# Interface replacements in a minibinder against FliT

The starting design is an 83-residue, three-helix minibinder that lays its second helix across a largely helical surface of the flagellar protein FliT from Castellaniella sp. All structures and binding effects are computed, not measured.

Target sequence: MNSPTHASAPSSPIPEARTLLQYQNIALLSGKMLSLARTYQWDDLLGVYGHYAEAVHDLKDLPSTAPANQHQTRRLLHRTLEHDARLRALLNPEIARLGHLLGHDRRKKSLLRQYGAPQPTPLA

Starting design: MMTLKEFKRELKKLLKEINGASEDSRDPIRPKLAQRDYLIISYIVDSLGFPFFEIFGANPDFRELRERFFDEFFKEEEKERKK

Predicted starting complex, target first:
């Protein structure tokens, strides 16, 4: 019997591998959302958005990014943000087109308008 | 911002209307399909990013990413103000 109080299980060389894998999954899901938007698959996009939002929420239950992984994690988040920006660039014109087609007065659909309107925030 | 519960309720209501229109040839279905897409896309755009950045908000390792998202999100508001 060796040292019963010292040696726990050997640590993984990448102790936050689960956290890094989660960032990889988030970047993958954001890319999938962009691909689905390009092909107008709105039902599938909504489903993937649900998985994306859940994956982001689950980060709170994972360890902080290890120093060794911060470089790669930052790159994955940068890619996620790029996917998000491109997704918005596709979705905003489509919102405008559909609103015009529907003769939408966003005031008449006030629930969507109220939640979609920018709040007055001190940013400018 | 529409809550997830409110969004699901409105989408379910609209999907019932779409089923009714497909069974009644007098009801035009194309505007309802467009309304479905509008509801989905609007919800996603309104929801995309804000809860995500709130989760990251206290983590200094990702402050740069949050600031970049913040700038991109509000660039459209600045363009509208200048029109």
């Amino acid at each position: 019997m060796n040292s019963p109080t010292h040696a726990s299980a050997p640590s993984s060389p990448i102790p936050e591998a689960r956290t890094l894998l989660q960032y990889q999954n988030i970047a993958l899901l954001s890319g999938k959302m962009l691909s689905l938007a390009r092909t107008y698959q709105w039902d599938d996009l909504l489903g993937v958005y649900g998985h994306y939002a859940e994956a982001v929420h689950d980060l709170k239950d994972l360890p902080s990014t290890a120093p060794a992984n911060q470089h790669q994690t930052r790159r994955l988040l940068h890619r996620t943000l790029e996917h998000d920006a491109r997704l918005r660039a596709l979705l905003n014109p489509e919102i405008a087109r559909l609103g015009h087609l529907l003769g939408h007065d966003r005031r008449k659909k006030s629930l969507l308008r109220q939640y979609g309107a920018p709040q007055p925030t001190p940013l400018a | 911002m529409m809550t997830l519960k409110e969004f699901k309720r409105e989408l379910k209501k609209l999907l019932k209307e779409i089923n009714g229109a497909s069974e009644d040839s007098r009801d035009p279905i194309r505007p309802k399909l467009a309304q479905r897409d509008y509801l989905i896309i609007s919800y996603i755009v309104d929801s995309l990013g804000f809860p995500f950045f709130e989760i990251f908000g206290a983590n200094p390792d990702f402050r740069e990413l949050r600031e970049r998202f913040f700038d991109e999100f509000f660039k459209e508001e600045e363009k509208e103000r200048k029109k």

Along binder helix 2, Tyr38 rests against target Ile95, Leu98 and Leu102, Ile41 against target Trp42 and Leu91, and Ile44 and Leu48 against target Tyr49. Phe62, in the following binder loop, meets target Leu77, while helix 3 reaches target Leu81 and Arg88. Each mutant is made from and compared with the reference, the best design so far.

## 1. F7L/L11I/R36L/F62L

F7L/L11I/R36L/F62L is predicted to bind about as well as the starting design, which remains the reference. In a shifted pose, binder Leu7 retains target Leu46, and Leu62 keeps target Leu77 but loses Thr73. Leucine may preserve enough nonpolar contact at both positions.

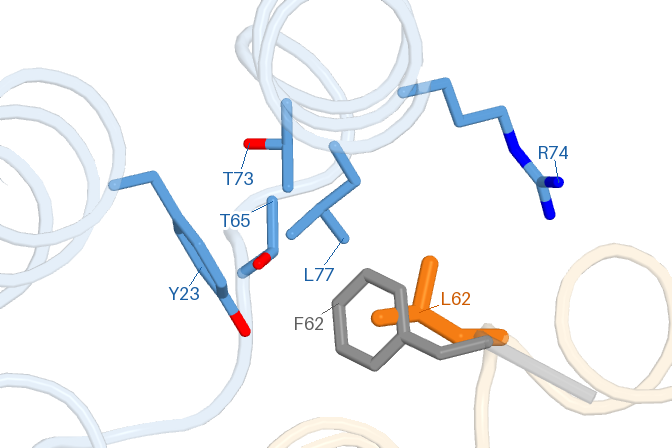
F62L near target Thr73 and Leu77, with the old side chain gray, the new one orange and target residues blue. These views use one predicted model apiece and draw its polar contacts as dashes; the description keeps to bonds found in a majority of the models.

## 2. Y38P/I44F

Y38P/I44F is predicted to bind far worse. The mutant cannot be placed reliably on the target. Proline removes the broadly contacting ring of binder Tyr38 and probably distorts helix 2, although the bulkier Phe44 may also interfere.

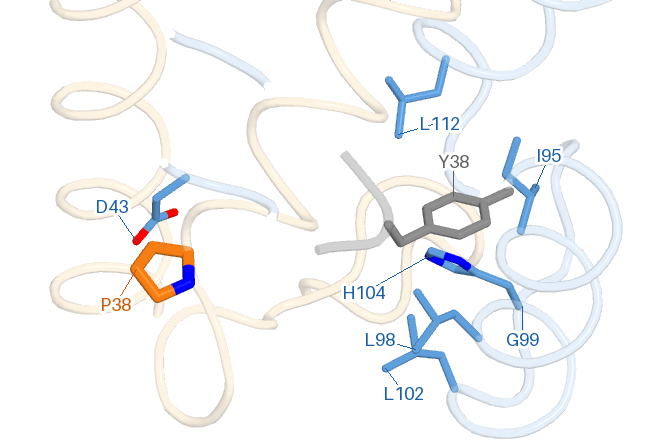
Y38P laid onto the reference pose, near target Ile95, Leu98 and Leu102.

## 3. D37A/S42L

D37A/S42L is predicted to diminish binding greatly. Binder Ala37 still meets target Trp42, while Leu42 reaches target Ile95, Lys108 and Leu112, where serine only grazed Ile95. The pose moves, so the added contact may come at the expense of overall fit.

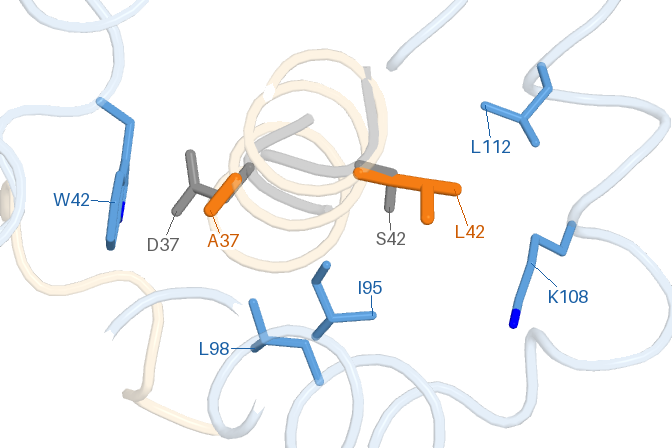
S42L and D37A with target Trp42, Ile95, Lys108 and Leu112.

## 4. M1I/D61S

The M1I/D61S mutant is predicted to bind worse. Binder Ser61 trades aspartate's marginal contact with target Gln70 for a hydrogen bond to target Ser64. The binder shifts and its Phe56 leaves target Leu77, which may outweigh that bond.

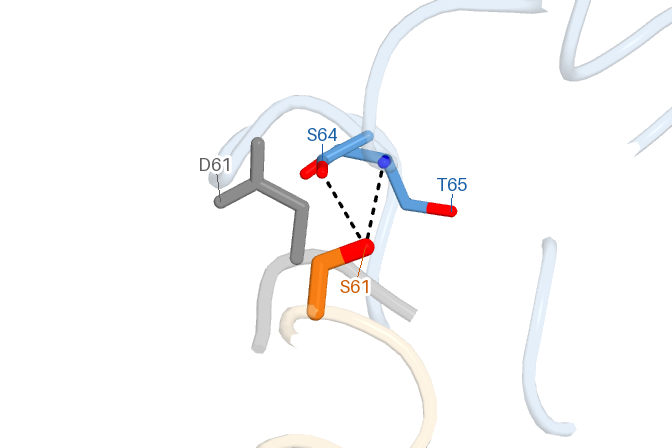
D61S near target Ser64 and Thr65, with the old binder laid onto the new pose.

## 5. M1L/D37N/L39Y/L48A

Together, M1L/D37N/L39Y/L48A are predicted to diminish binding. Binder Leu48 fits among target Tyr49, Asp84, Leu87 and Arg88, a site that alanine hardly reaches in the altered pose. Lost packing is a plausible cause, since contacts at the other replaced positions change little.

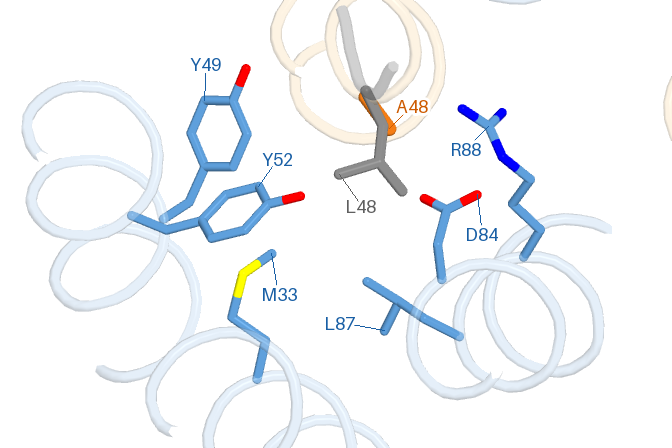
L48A among target Tyr49, Asp84, Leu87 and Arg88.

## 6. D46K/E77I

With D46K/E77I, the design is predicted to bind worse. Neither original binder residue contacts the target consistently, and the new Lys46 meets target Pro118 as the pose changes. The contacts do not explain the decline.

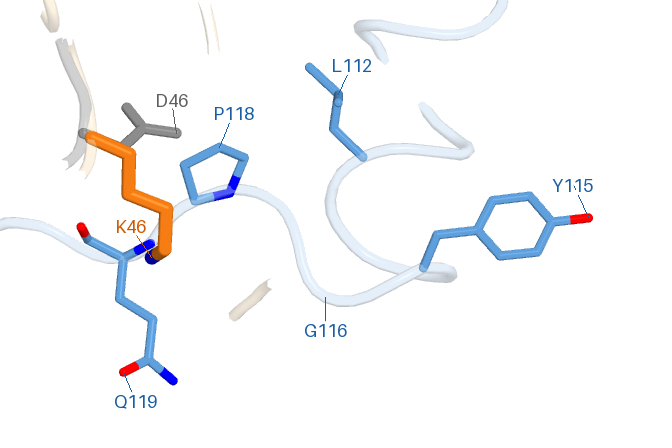
D46K near target Tyr115 and Pro118.

## 7. M2I/A34L/L48A/F62I

M2I/A34L/L48A/F62I is predicted to diminish binding. Binder Leu34 adds contact with target Leu98 and Leu101, and Ile62 exchanges target Thr73 for Tyr23, but Ala48 retains only target Tyr49. This again suggests that binder position 48 needs leucine's bulk, without isolating it.

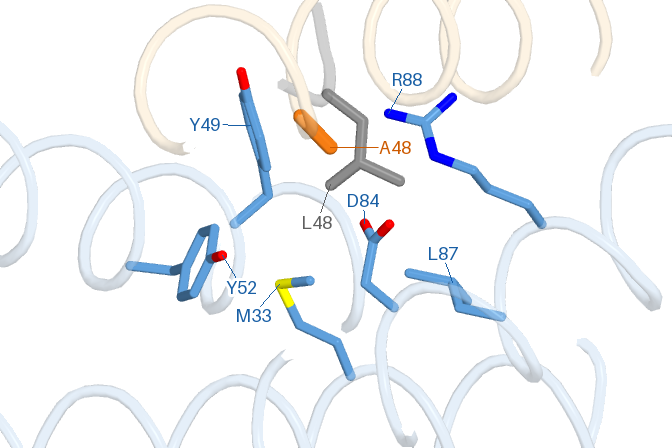
L48A beside target Tyr49, Asp84 and Leu87.

## 8. S47M/P51Q

S47M/P51Q is predicted to boost binding and becomes the reference. Binder Met47 stays against target Tyr49 but loses serine's backbone hydrogen bond. Unlike proline, binder Gln51 hydrogen-bonds to that tyrosine and lies against target Tyr52, Ala53 and Val56. Removing proline may also steady helix 2.

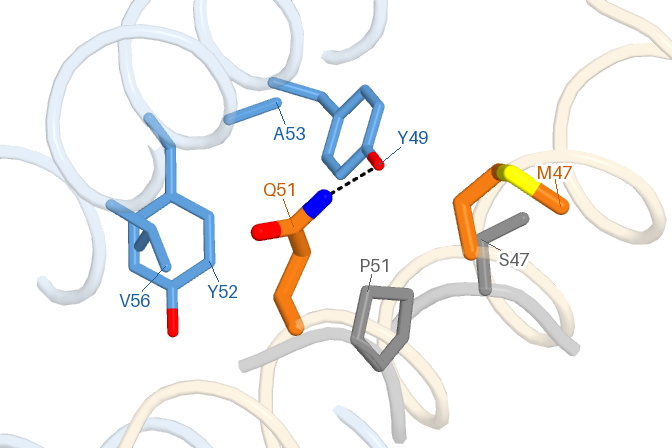
P51Q and S47M with target Tyr49, Tyr52, Ala53 and Val56.

## 9. V45K/G49I

The V45K/G49I mutant is predicted to bind better, and both replacements are carried forward. Binder Lys45 gives up valine's contact with target Leu91, keeps Ile95 and hydrogen-bonds to Asn92. Its nonpolar stem and polar tip seem suited to this mixed surface. Binder Ile49 makes no lasting contact but may support the helix better than glycine.

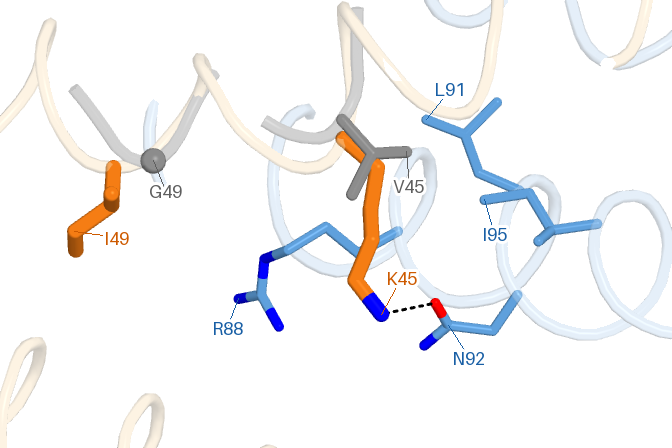
V45K and G49I near target Arg88, Leu91, Asn92 and Ile95.

## 10. R36Y/F62D

R36Y/F62D is predicted to bind far worse than the new reference. No dependable pose emerges. In the reference, binder Arg36 is peripheral, whereas Phe62 nestles among target Gln70, Thr73, Arg74 and Leu77. A short, charged aspartate probably cannot reproduce that packing.

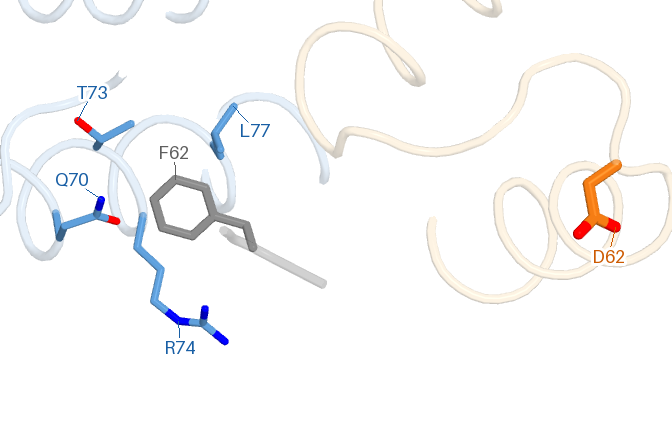
F62D laid onto the reference pose, near target Gln70, Thr73, Arg74 and Leu77.

## 11. Q35D/F69L

Q35D/F69L is predicted to diminish binding sharply. Binder positions 35 and 69 still touch target Leu102 and Leu81, respectively. However, the binder moves, its Leu48 leaving target Tyr49 and its Gln51 leaving target Val56, so the cost may be indirect.

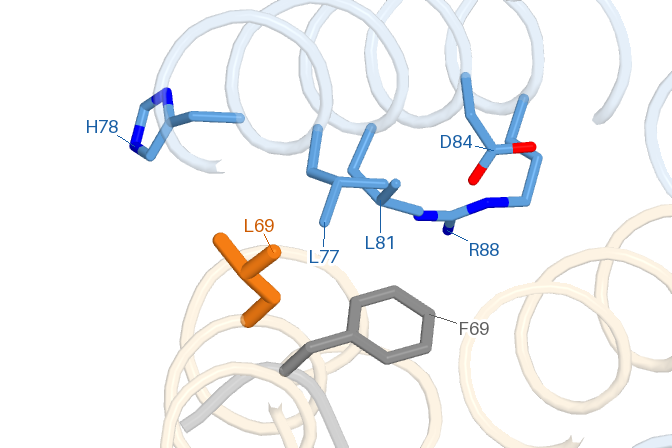
F69L near target Leu81 and Asp84.

## 12. I44V/E54K/F56L/F69E

The combination I44V/E54K/F56L/F69E is predicted to bind worse. Binder Val44 no longer reaches target Leu45 and Leu46, Lys54 loses a hydrogen bond to target His57, and positions 56 and 69 release target Leu81. Thinner hydrophobic coverage is a likely contributor.

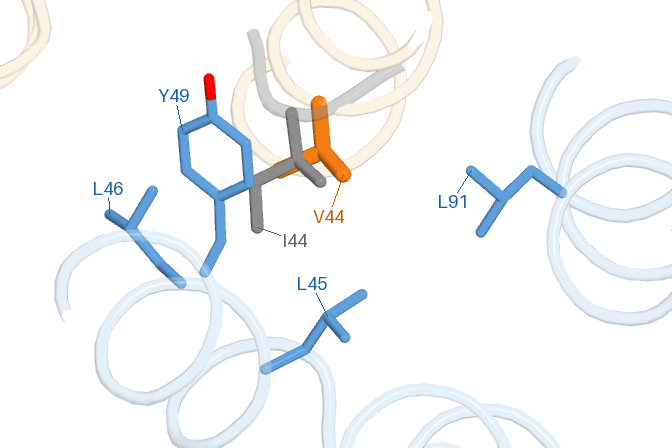
I44V with target Leu45, Leu46 and Tyr49.

## 13. F52A/E80N

F52A/E80N leaves predicted binding essentially unchanged, and the reference stands. Binder Ala52 loses the ring's contacts with target Thr80, Leu81 and Asp84, and Asn80 only brushes target Asn92. Those contacts appear dispensable, or are offset by others, such as binder Asp61 hydrogen-bonding to target Gln70.

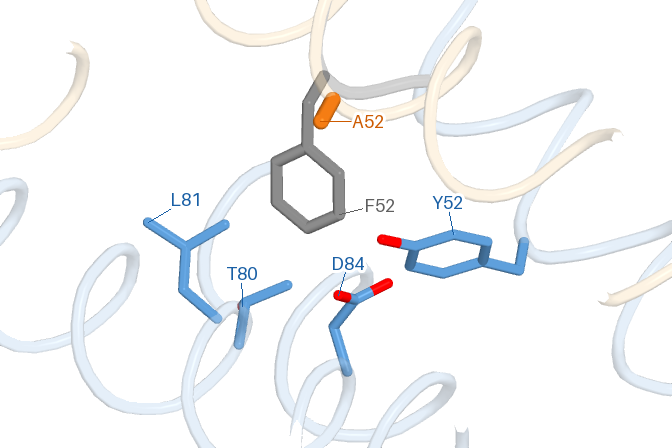
F52A near target Thr80, Leu81 and Asp84.

## 14. D37Q/Q51N

D37Q/Q51N is predicted to diminish binding. Binder Gln37 remains on target Trp42. The shorter Asn51 preserves the hydrogen bond to target Tyr49 but loses Ala53 and Val56, suggesting that glutamine's reach matters as well as its amide.

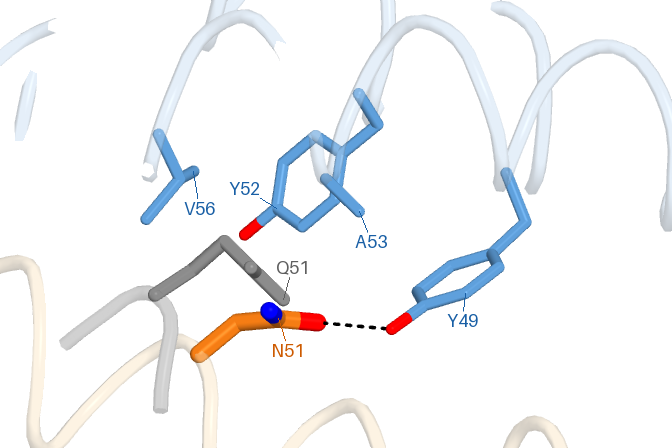
Q51N with target Tyr49, Tyr52, Ala53 and Val56.

## 15. F7W/I44Y/D61S/L65E

With F7W/I44Y/D61S/L65E, the design is predicted to bind worse. Binder Tyr44 gains target Met33, Leu87 and Leu91 but loses Leu46, and Glu65 forms a salt bridge with target Arg74. Burying polar groups among leucines, or the separation of binder Glu54 from target His57, may outweigh these gains.

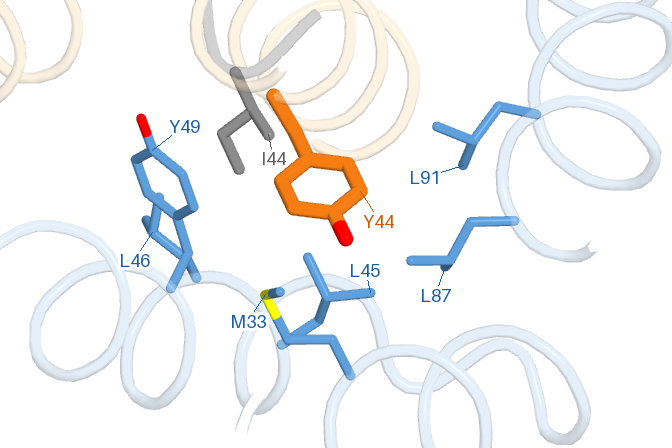
I44Y among target Met33, Leu46, Tyr49, Leu87 and Leu91.

## 16. K12E/D37Q/E54K/F62E

K12E/D37Q/E54K/F62E is predicted to bind worse. Binder Glu62 exchanges all of phenylalanine's packing for a salt bridge to target Arg74, and Lys54 again loses target His57. The charge pair apparently does not compensate.

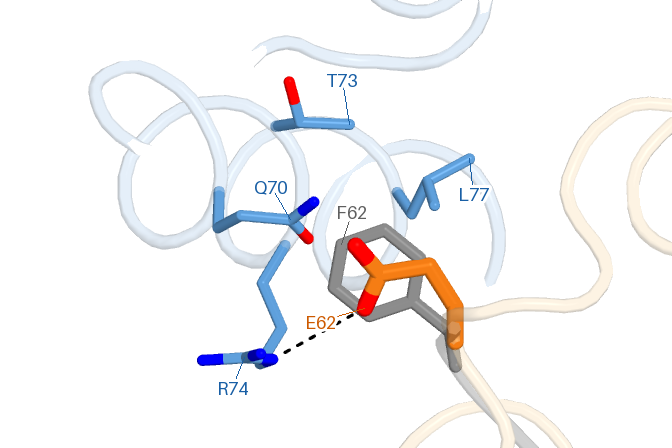
F62E near target Thr73, Arg74 and Leu77.

## 17. Q51A/F62I

The pair Q51A/F62I is predicted to diminish binding. Binder Ala51 lacks the hydrogen bond to target Tyr49, and Ile62 holds only target Leu77. Both side chains cover less surface, so either could be responsible.

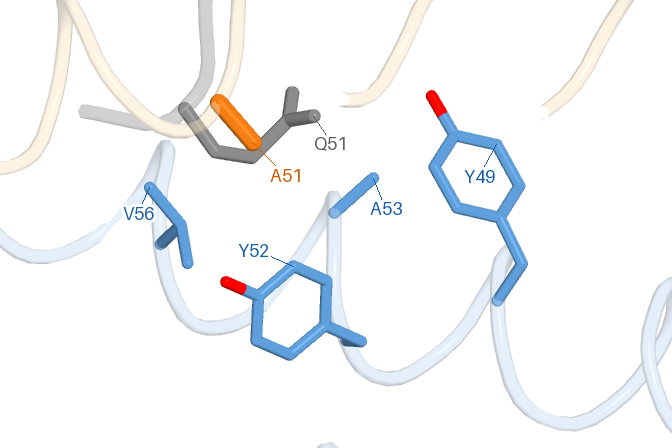
Q51A beside target Tyr49, Tyr52 and Val56.

## 18. I41L/D61S

I41L/D61S is predicted to bind far worse. Binder Leu41 loses target Leu91, the pose changes, and binder Ile40 leaves target Trp42. Isoleucine's branching may be important here. Binder Ser61 remains marginal, but every mutant carrying it fares worse, so it may contribute too.

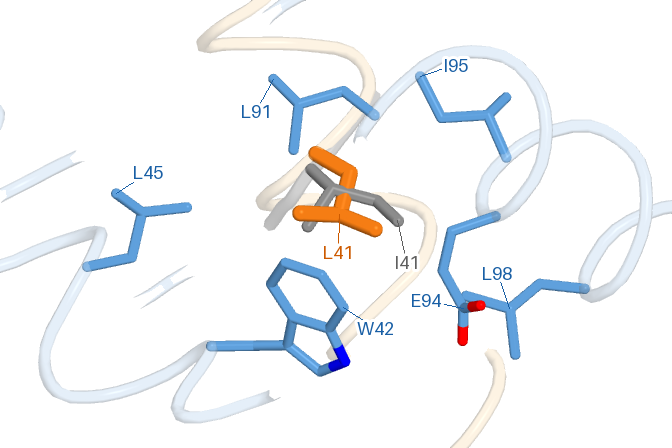
I41L among target Trp42, Leu91, Glu94 and Ile95.

## 19. A34E/S42K/F52M/F73Y

A34E/S42K/F52M/F73Y is predicted to boost binding and becomes the reference. Binder Lys42 settles against target Ile95, which serine only skimmed. Binder Met52 keeps target Leu81 and Asp84, and Tyr73 keeps target Arg88. Binder position 34 switches from target Leu102 to Leu98, with its new negative charge near target Asp105, a possible repulsion. No single replacement can be credited.

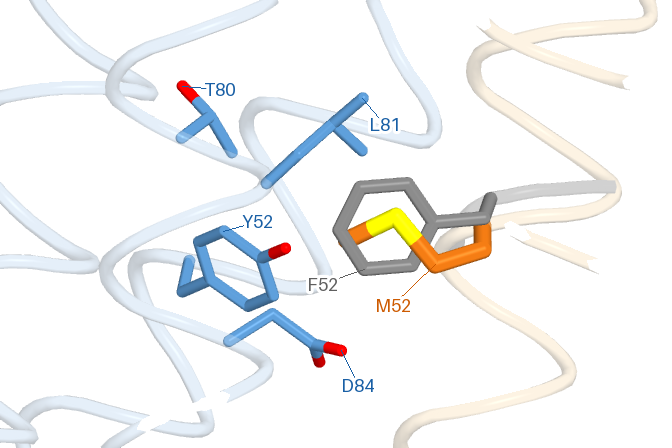
F52M near target Thr80, Leu81 and Asp84.

## The final design and what FliT favors

The best design combines S47M/P51Q, V45K/G49I and A34E/S42K/F52M/F73Y. It is predicted to bind far better than the start, with a confidently modelled interface.

Final design: MMTLKEFKRELKKLLKEINGASEDSRDPIRPKLEQRDYLIIKYIKDMLIFQMFEIFGANPDFRELRERFFDEYFKEEEKERKK

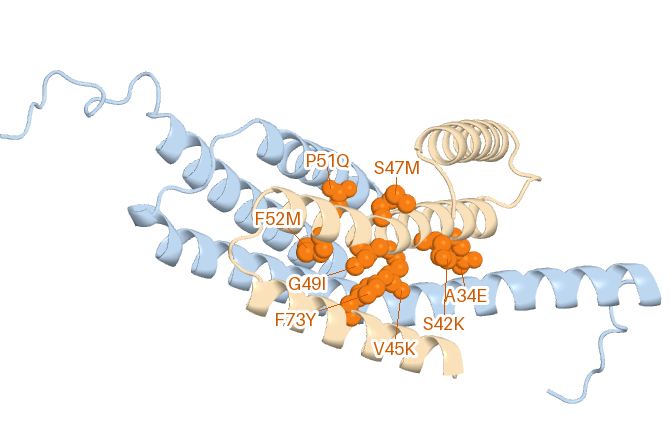
The final complex, with the target pale blue, the binder pale orange and side chains that differ from the start as orange spheres.

The predictions favor a closely fitted hydrophobic face on binder helix 2, with Tyr38, Ile41, Ile44 and Leu48 covering the target surface around Trp42, Tyr49 and Ile95. Beside it, they favor long polar side chains that also pack: binder Gln51 at target Tyr49, and binder Lys42 and Lys45 at target Ile95, with Lys45 bonding to target Asn92. Large nonpolar residues are preferred at binder positions 62, 65 and 69, facing target Leu77 and Leu81, whereas binder position 52 is tolerant.

Because the replacements came in groups, these preferences are inferences. The predictions argue against proline within helix 2, shorter side chains at binder positions 44, 48 and 51, reshaping Ile41, serine at 61, and acidic residues in place of hydrophobic packing, even where a salt bridge forms.